User: This site on a DUF2171 domain-containing protein from Nitrososphaerota mixes arginines and carboxylates with exposed nonpolar side chains. How can an antibody Fv cover the greasy parts while giving the charges suitable partners?

Target: MSEPAILNWERVMHKNVRSHDGVDVGTIIADDADTVTIYKGSGREYKLPKTLVEGFNGAEVWLGVTYRELMSYKIQ

Starting design: VH: QVQLVQSGAEVKKPGSSVKVSCKASGYTFDAIAMHWVRQAPGQGLEWMGIIFPGDDLIYYNQRFKGRVTITADESTSTAYMELSSLRSEDTAVYYCARDDEKISGPEYWGQGTLVTVSS VL: DIVMTQTPLSLSVTPGQPASISCRSSQSLLLINGKSSLHWYLQKPGQSPQLLIYKASNRASGVPDRFSGSGSGTDFTLKISRVEAEDVGVYYCMQSLDLLDTFGQGTKLEIK

Backbone model:
């Protein structure tokens, strides 16, 4: 059983998200049991498995995959 | 299917600029990133930059930053790469290449555009 | 920059014999999903590069099964089980982990 990357998802609500390669992915706007929803503006949203989250450094949430790999999780 | 058709060969003088076009078809242009890669004669591949047309995001190889401008026109499904202040060392074949979601890297390549810089 | 180092830079191979090309990255290319952001391309004489292997070990569509890729993290290998005349060209590894994508120097494959 792997350690969860985020212990309290309320603490990261509205925090910015960065891909592994440092691209601004957007802002966390919602989560459910297994996924997190990120809003990038201009109608772009991503719904990602929480398993893609690498961690939180107090300011930003970091993903463990590149921005290009996020394109398949776009919901609009 | 997916096609990338580039503009034709160019001969340029040092100090001028060149703008290479890459017209895409067979997919949704603004959904997928486009790379630019060059290859000097007898040399390896050199990555120049990437554009995400739908996101209006552009990242450059810093070796070219300040001389390279990458743009896209979504209405014509065409990407552009402009290189300014040309030098003889910029003589190369310039490629566009479409990224792919599954691969997360260049998959489909244009035919290449030879740019020759000579006085 | 992530530096990609290929060895050897040149290979001369008798038809029907195997070939092996190594690629090393200056830092790990491993993603949290267990895949490595490492790809292999072949550029045949006078042609645009073509994708052979993506994410270390996955053959691209239409690539013969005599091509295989292996490795994870920093050390990667492309193998050709039986070299054919059509395999002549320059092989490049490439990383797409960083915003600044980089290629290896290339490995020229020739037939003896």
């Amino acid at each position: 059983m792997s350690e969860p990357a985020i212990l309290n998802w309320e603490r990261v609500m509205h925090k910015n998200v960065r891909s592994h390669d440092g691209v601004d992915v957007g802002t966390i706007i919602a989560d459910d049991a297994d996924t997190v929803t990120i809003y990038k503006g201009s109608g772009r949203e991503y719904k990602l498995p929480k398993t893609l989250v690498e961690g939180f450094n107090g300011a930003e949430v970091w993903l463990g995959v590149t921005y290009r790999e996020l394109m398949s999780y776009k919901i609009q | 299917q997916v096609q990338l058709v580039q503009s034709g060969a160019e001969v340029k003088k040092p100090g001028s600029s060149v703008k290479v076009s890459c017209k895409a078809s067979g997919y949704t242009f603004d959904a997928i990133a486009m790379h630019w890669v060059r290859q000097a004669p007898g040399q390896g591949l050199e990555w120049m930059g990437i554009i995400f047309p739908g996101d209006d995001l552009i990242y450059y190889n810093q070796r070219f930053k300040g001389r390279v401008t990458i743009t896209a026109d979504e209405s014509t499904s065409t990407a552009y790469m402009e290189l300014s202040s040309l030098r003889s060392e910029d003589t190369a074949v310039y490629y566009c290449a479409r990224d792919d979601e599954k691969i997360s890297g260049p998959e489909y390549w244009g035919q290449g555009t030879l740019v020759t810089v000579s006085s | 920059d992530i530096v990609m180092t290929q060895t050897p830079l040149s290979l001369s191979v008798t038809p029907g014999q195997p070939a092996s090309i190594s690629c090393r990255s200056s830092q790990s290319l491993l993603l949290i999903n267990g895949k490595s952001s490492l790809h292999w391309y072949l550029q045949k004489p006078g042609q645009s590069p073509q994708l052979l292997i993506y994410k270390a070990s996955n053959r691209a569509s239409g690539v013969p099964d005599r091509f295989s890729g292996s490795g994870s993290g920093t050390d990667f290998t492309l193998k050709i089980s039986r070299v054919e005349a059509e395999d002549v060209g320059v092989y490049y590894c490439m990383q797409s982990l960083d915003l600044l994508d980089t290629f290896g120097q290339g490995t020229k494959l020739e037939i003896k």

Advisor: Burying nonpolar surface is generally favorable, but taking water from a charge carries a cost that new interactions must repay. All structures and binding outcomes here are computed, not measured. Binder residues are marked heavy or light and numbered sequentially along each chain, not by an antibody scheme.

User: The first trial is light p.Leu99Ile, in CDR-L3. What happens?

Advisor: Light Leu99 rests against target Asp21 and Val23. The predicted effect is neutral, so the starting design remains the parent sequence, the one each trial builds on. Isoleucine keeps only the Asp21 contact, suggesting some tolerance in this packing.

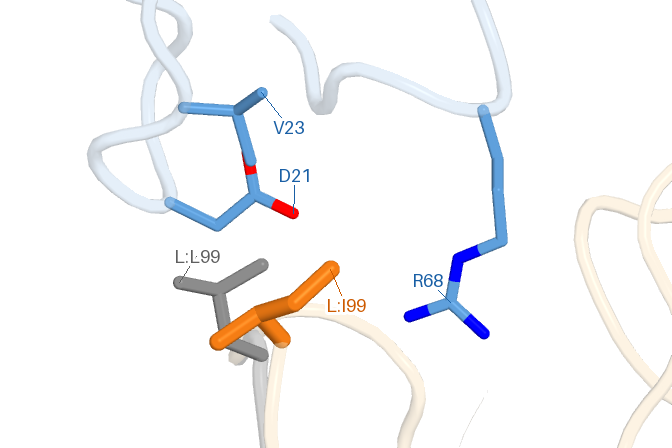
Light p.Leu99Ile is shown near target Asp21, Val23 and Arg68, with the old side chain gray, the new one orange and target residues blue. The close-ups each come from a single predicted structure, whose polar contacts are dashed; a bond that most other predictions lack is treated as absent in the text.

User: What about light p.Leu97Ile with light p.Asp101Glu?

Advisor: In CDR-L3, light Leu97 lies against target His20, and light Asp101 forms a salt bridge with target Arg68. The pair scores above the parent sequence, and both substitutions are carried forward. Both contacts persist, although backbone hydrogen bonds from heavy Gly54 to target Arg44 and light Asp98 to target Arg68 disappear. Glutamate's reach may suit the bridge better, but neither substitution is tested alone.

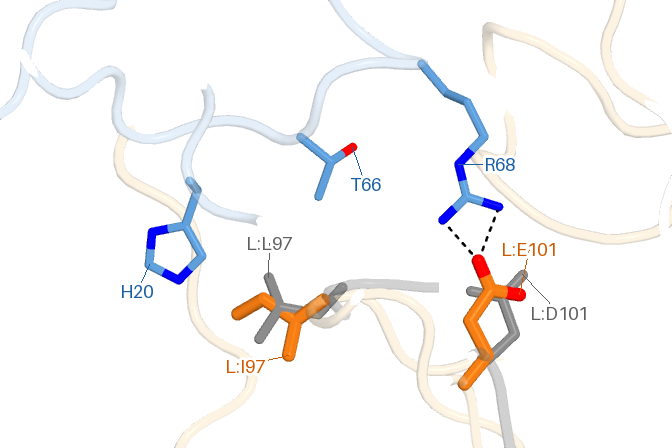
Light p.Leu97Ile and p.Asp101Glu appear with target His20, Thr66 and Arg68.

User: How do heavy p.Met34Leu and p.Asp55Glu fare?

Advisor: Heavy Met34, in CDR-H1, has no consistent target contact, while heavy Asp55, in CDR-H2, touches and hydrogen-bonds to target Arg44 and Tyr67. The variant scores about level with the parent sequence and is not kept. The leucine also lacks a partner, and the glutamate holds both neighbors, now with a salt bridge to Arg44. Either acid seems to serve.

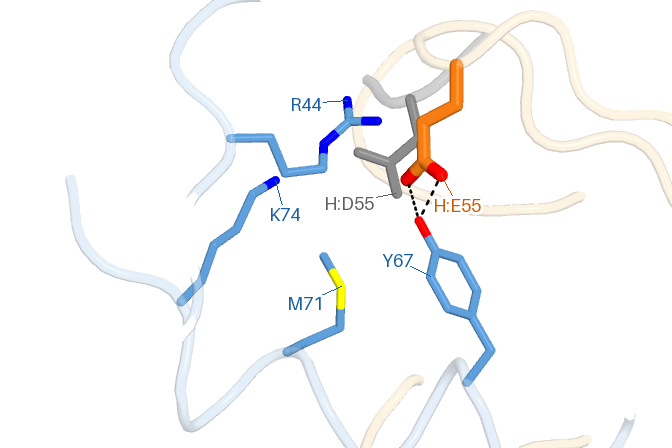
Heavy p.Asp55Glu is drawn with target Arg44 and Tyr67.

User: And heavy p.Glu101Asn with light p.Ile97Thr?

Advisor: Heavy Glu101, in CDR-H3, leans on target Met71, and light Ile97 on target His20. The prediction is essentially unchanged, so the parent sequence stays. Asparagine still meets Met71, suggesting that this contact needs no charge, while threonine only grazes His20. Contacts gained and lost elsewhere may offset each other.

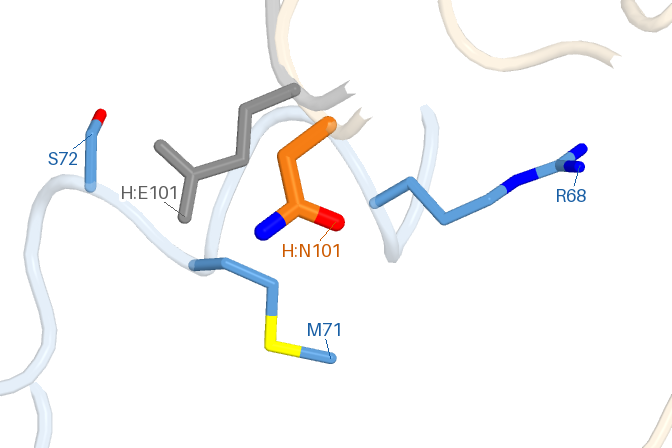
Heavy p.Glu101Asn appears beside target Arg68, Met71 and Ser72.

User: What follows from heavy p.Phe52Trp with light p.Leu99Ile?

Advisor: Heavy Phe52, in CDR-H2, sits against target Tyr67 and Arg68, and light Leu99 against target Asp21 and Val23. The predicted effect is negative. Both positions keep their partners, and the isoleucine adds a main-chain hydrogen bond to Asp21, but light Ile32 loses target Leu52. Since the light substitution alone is neutral on the starting design, the bulkier tryptophan is the likelier cause.

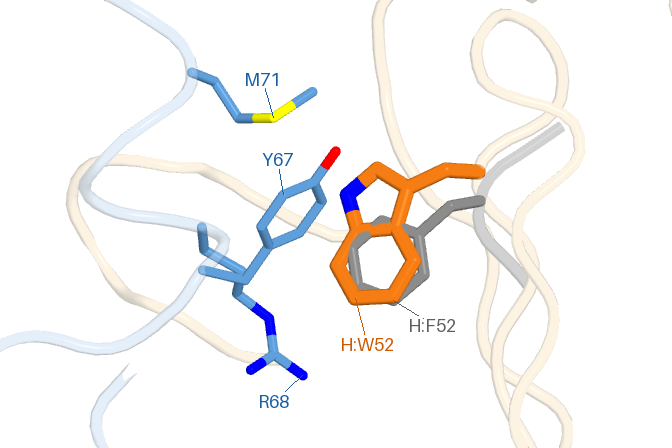
Heavy p.Phe52Trp is shown with target Tyr67, Arg68 and Met71.

User: What does light p.Ser37Leu do in CDR-L1?

Advisor: Light Ser37 makes no lasting contact with the target. This trial scores above the parent sequence, and the leucine is kept. It only brushes target Thr66 and Glu69, but Glu69 gains a hydrogen bond from heavy Ser104 and packing from light Leu31. The larger nonpolar side chain may help by settling its neighbors.

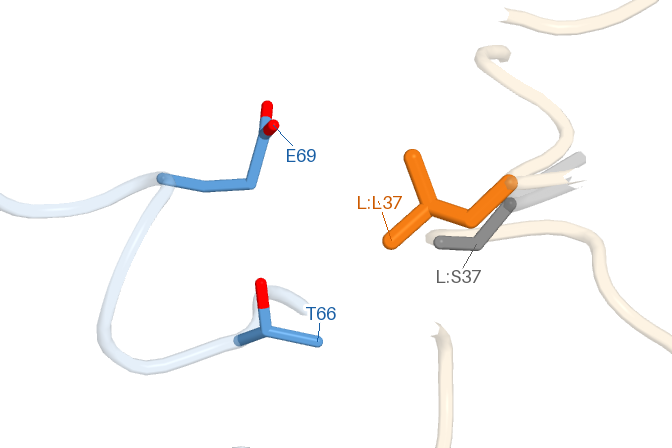
Light p.Ser37Leu is drawn beside target Thr66 and Glu69.

User: Suppose light p.Leu37Asn comes with light p.Ile97Asp?

Advisor: Light Leu37 skims target Thr66 and Glu69, and light Ile97 lies on target His20. Together the substitutions score below the parent sequence. Asparagine hydrogen-bonds to Glu69 and aspartate to His20, yet light Leu31 loses target Val65 and Glu69. The new bonds may not repay the lost packing and the cost of removing water from polar groups.

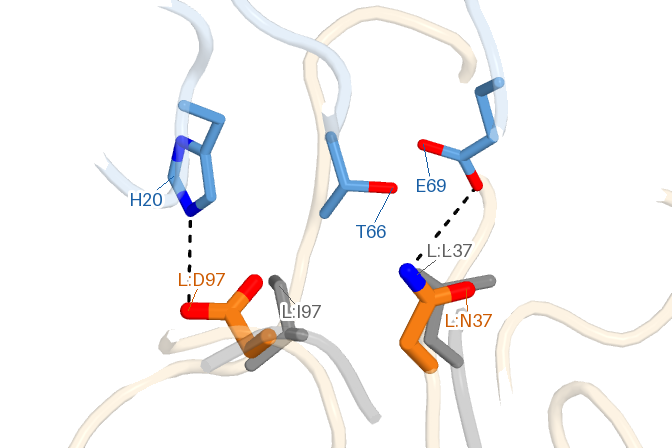
Light p.Leu37Asn and p.Ile97Asp appear with target His20, Thr66 and Glu69.

User: What if two acids change length, through heavy p.Asp55Glu and light p.Glu101Asp?

Advisor: Heavy Asp55 pairs with target Arg44 and both touches and hydrogen-bonds to target Tyr67; light Glu101 pairs with target Arg68. Here the predicted effect is negative. Both salt bridges survive, but the packing on Tyr67 goes, as does a hydrogen bond from heavy His35 to Arg68. Since the heavy substitution appears in an earlier neutral pair, this hints that light 101 prefers glutamate.

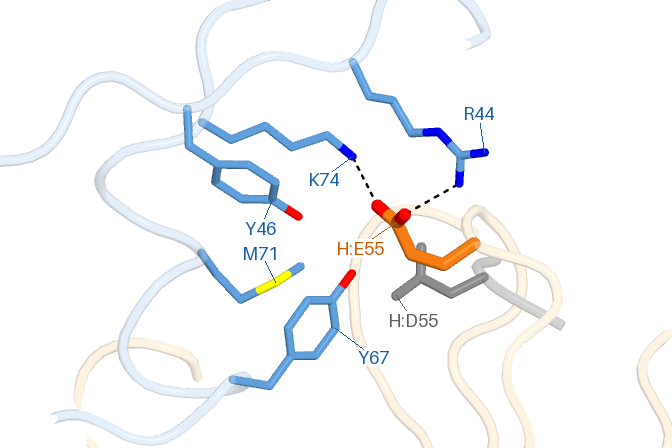
Heavy p.Asp55Glu is shown among target Arg44, Tyr46 and Tyr67.

User: How about heavy p.Ser104Arg, in CDR-H3?

Advisor: Heavy Ser104 hydrogen-bonds to target Glu69. The variant scores far below the parent sequence. Its binding arrangement is too uncertain for contacts to be described. Arginine could in principle pair with Glu69, but it may crowd the interface or repel neighboring target Arg68.

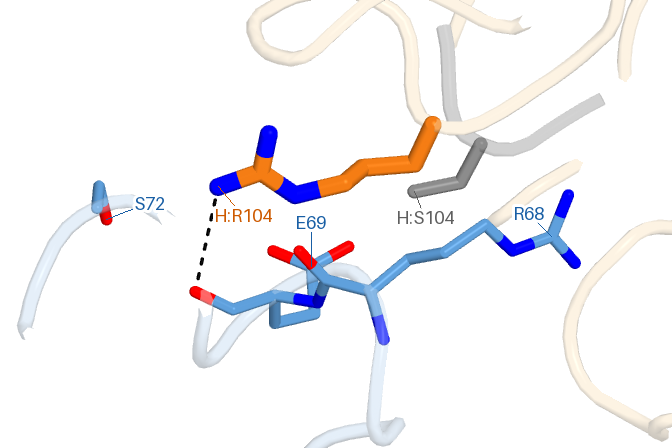
Heavy p.Ser104Arg is drawn with target Arg68, Glu69 and Ser72.

User: And heavy p.Phe52Trp combined with light p.Leu37Ser?

Advisor: Heavy Phe52 contacts target Tyr67 and Arg68, while light Leu37 just reaches target Thr66 and Glu69. The predicted effect is strongly negative. Tryptophan retains the ring's partners, serine has no stable contact, and light Leu31 loses Glu69. Undoing the earlier leucine gain probably adds to a cost from the larger ring.

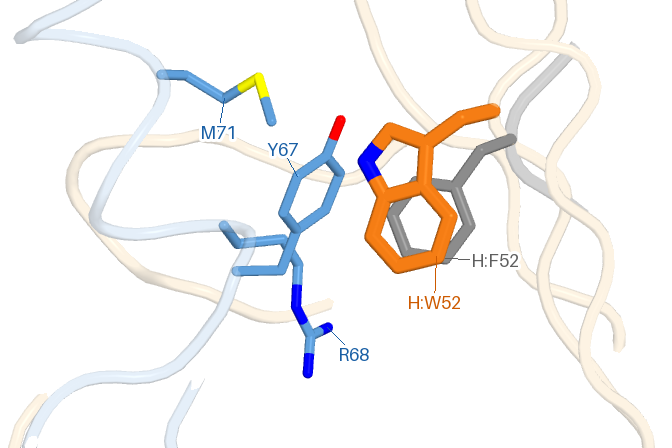
Heavy p.Phe52Trp appears near target Tyr67, Arg68 and Met71.

User: What comes of light p.Ile32Val, in CDR-L1?

Advisor: Light Ile32 nestles against target Leu52 and Gly64, and its backbone hydrogen-bonds to that of Gly64. Valine scores below the parent sequence. All these interactions remain, so the contacts do not explain the result, though a side chain one carbon smaller may fill the space less well.

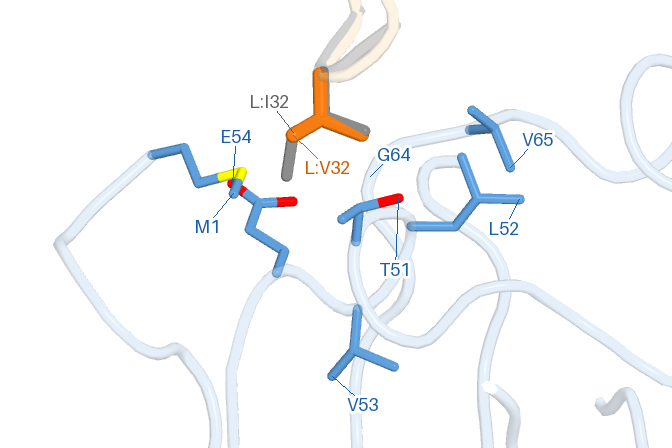
Light p.Ile32Val is shown with target Leu52, Glu54 and Gly64.

User: And next door, light p.Leu31Thr?

Advisor: Light Leu31 spans target His20, Val65 and Glu69. This substitution has a negative predicted effect. Threonine reaches only Val65, light Asn33 loses its own Val65 contact, and Glu69 loses its bonds to heavy Ser104 and light Lys55. Leucine's longer nonpolar side chain seems to support the surrounding network.

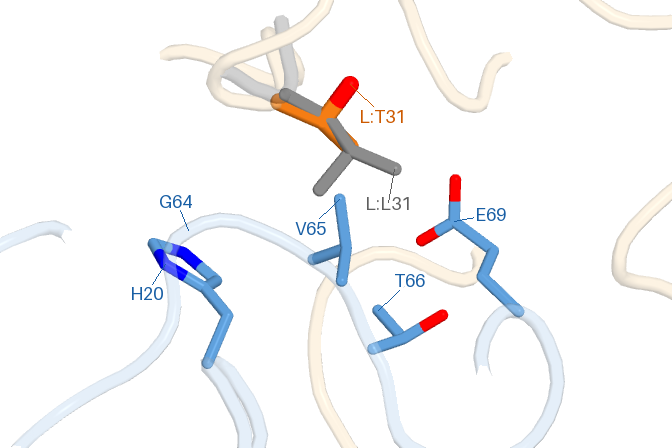
Light p.Leu31Thr is drawn among target His20, Val65 and Glu69.

User: What happens with heavy p.Gly105Glu and light p.Ser96Thr?

Advisor: Heavy Gly105, in CDR-H3, hardly reaches target Arg68, while light Ser96, in CDR-L3, hydrogen-bonds to it through the backbone. The predicted effect is positive, and both join the parent sequence. The glutamate forms a salt bridge with Arg68, whereas threonine only grazes it and target Thr66. Heavy Ser104 shifts its hydrogen bonding from target Glu69 to Arg68. The new bridge plausibly outweighs repulsion from nearby Glu69, though the two substitutions cannot be separated.

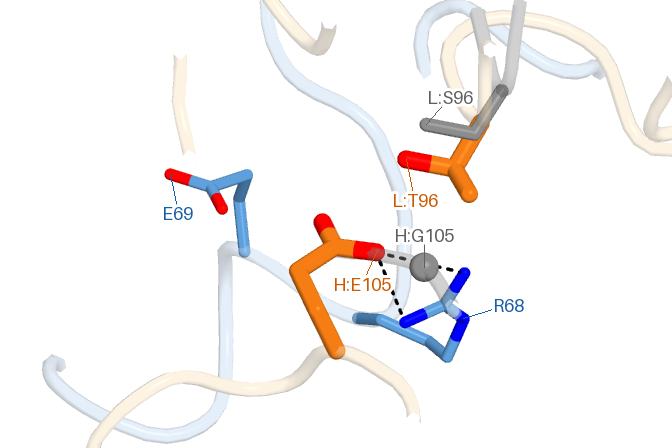
Heavy p.Gly105Glu and light p.Ser96Thr appear with target Arg68 and Glu69.

User: How does heavy p.His35Glu do alongside light p.Ile32Val?

Advisor: Heavy His35, in CDR-H1, has marginal contact with target Arg68, and light Ile32 holds target Leu52 and Gly64. This combination scores below the parent sequence. Glutamate adds a bridge to Arg68, but valine loses Leu52 and the backbone bond to Gly64. Valine is already unfavorable alone, so the acid's own effect is unclear.

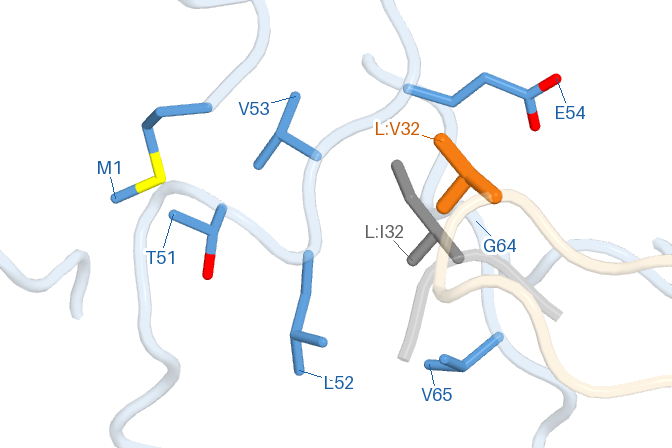
Light p.Ile32Val is drawn near target Leu52, Gly64 and Val65.

User: What about heavy p.Pro106Thr, in CDR-H3?

Advisor: Heavy Pro106 has no regular partner on the target. The predicted effect of replacing it is negative. Threonine hydrogen-bonds to target Arg68, but light Leu31 loses target Glu69, and light Asn33 loses both Glu69 and target Val65. Proline's rigidity may maintain a loop shape that supports the adjoining light chain.

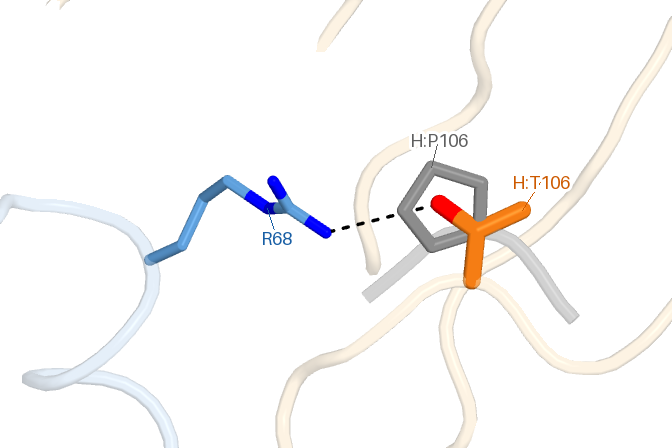
Heavy p.Pro106Thr is shown beside target Arg68.

User: And heavy p.Asp99Tyr, in the same loop?

Advisor: Heavy Asp99 forms a salt bridge with target Arg68. Tyrosine scores far below the parent sequence. Its ring lies against the arginine without balancing the charge, and the bridge from heavy Glu105 and a backbone bond from heavy Ser104 also vanish. The small acid appears to organize the loop around Arg68.

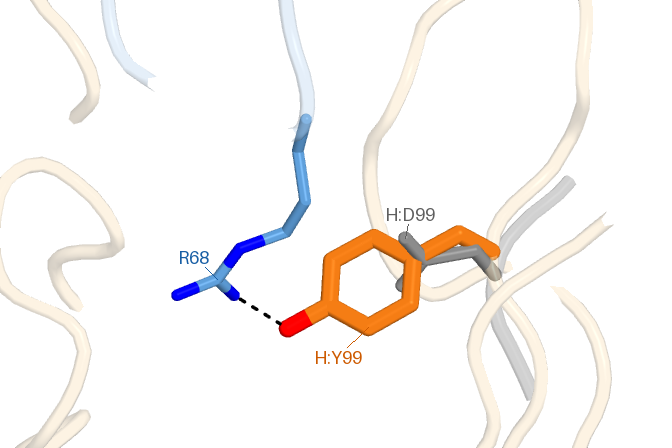
Heavy p.Asp99Tyr is drawn with target Arg68.

User: What if heavy p.Asp99Tyr comes with light p.Ile32Gln?

Advisor: In the parent sequence, heavy Asp99 pairs with target Arg68, and light Ile32 covers target Leu52 and Gly64. The predicted effect is large and negative. Tyrosine now touches and hydrogen-bonds to Arg68, apparently a poor replacement for a salt bridge. Glutamine meets target Glu54 instead of isoleucine's partners, but its share is unclear because tyrosine alone is so costly.

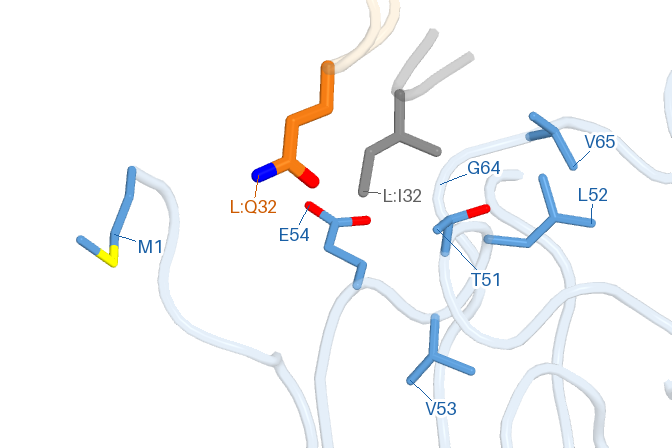
Light p.Ile32Gln appears with target Leu52, Glu54 and Gly64.

User: Which design comes out best overall?

Advisor: It is the one carrying heavy p.Gly105Glu with light p.Ser37Leu, p.Ser96Thr, p.Leu97Ile and p.Asp101Glu. It scores far above the starting design, and its interface is predicted with moderate confidence.

Final design: VH: QVQLVQSGAEVKKPGSSVKVSCKASGYTFDAIAMHWVRQAPGQGLEWMGIIFPGDDLIYYNQRFKGRVTITADESTSTAYMELSSLRSEDTAVYYCARDDEKISEPEYWGQGTLVTVSS VL: DIVMTQTPLSLSVTPGQPASISCRSSQSLLLINGKSLLHWYLQKPGQSPQLLIYKASNRASGVPDRFSGSGSGTDFTLKISRVEAEDVGVYYCMQTIDLLETFGQGTKLEIK

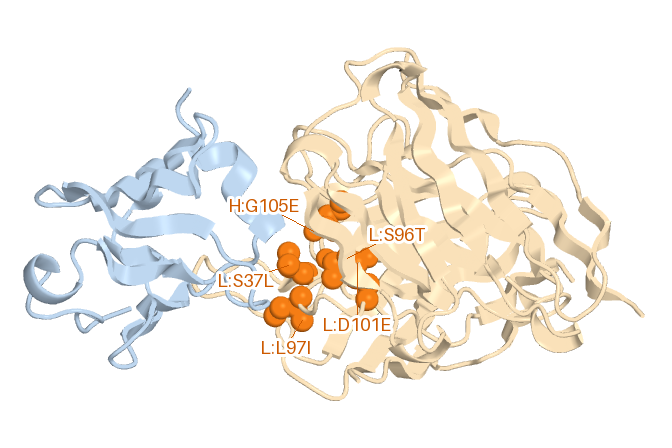
The final complex shows the target in pale blue and the binder in pale orange, with side chains that differ from the start as orange spheres.

User: So what does this target want from a binder?

Advisor: The predictions favor carboxylates around target Arg68: aspartate at heavy 99 and, on evidence from paired substitutions, glutamate at heavy 105 and light 101. Heavy Phe52 packs against target Tyr67 and Arg68, while an acid at heavy 55 serves target Arg44 and Tyr67.

They also favor aliphatic side chains in CDR-L1: light Leu31 across target His20, Val65 and Glu69, light Ile32 on target Leu52 and Gly64 with its backbone bond intact, and light Leu37 in support. Light Lys35 and Lys55 balance the charge of Glu69.

They disfavor arginine at heavy 104, tyrosine at heavy 99, threonine in place of heavy Pro106, the smaller residues tried at light 31 and 32, and probably tryptophan at heavy 52. An added hydrogen bond or salt bridge does not ensure better predicted binding, especially when CDR-L1 packing is lost along the way.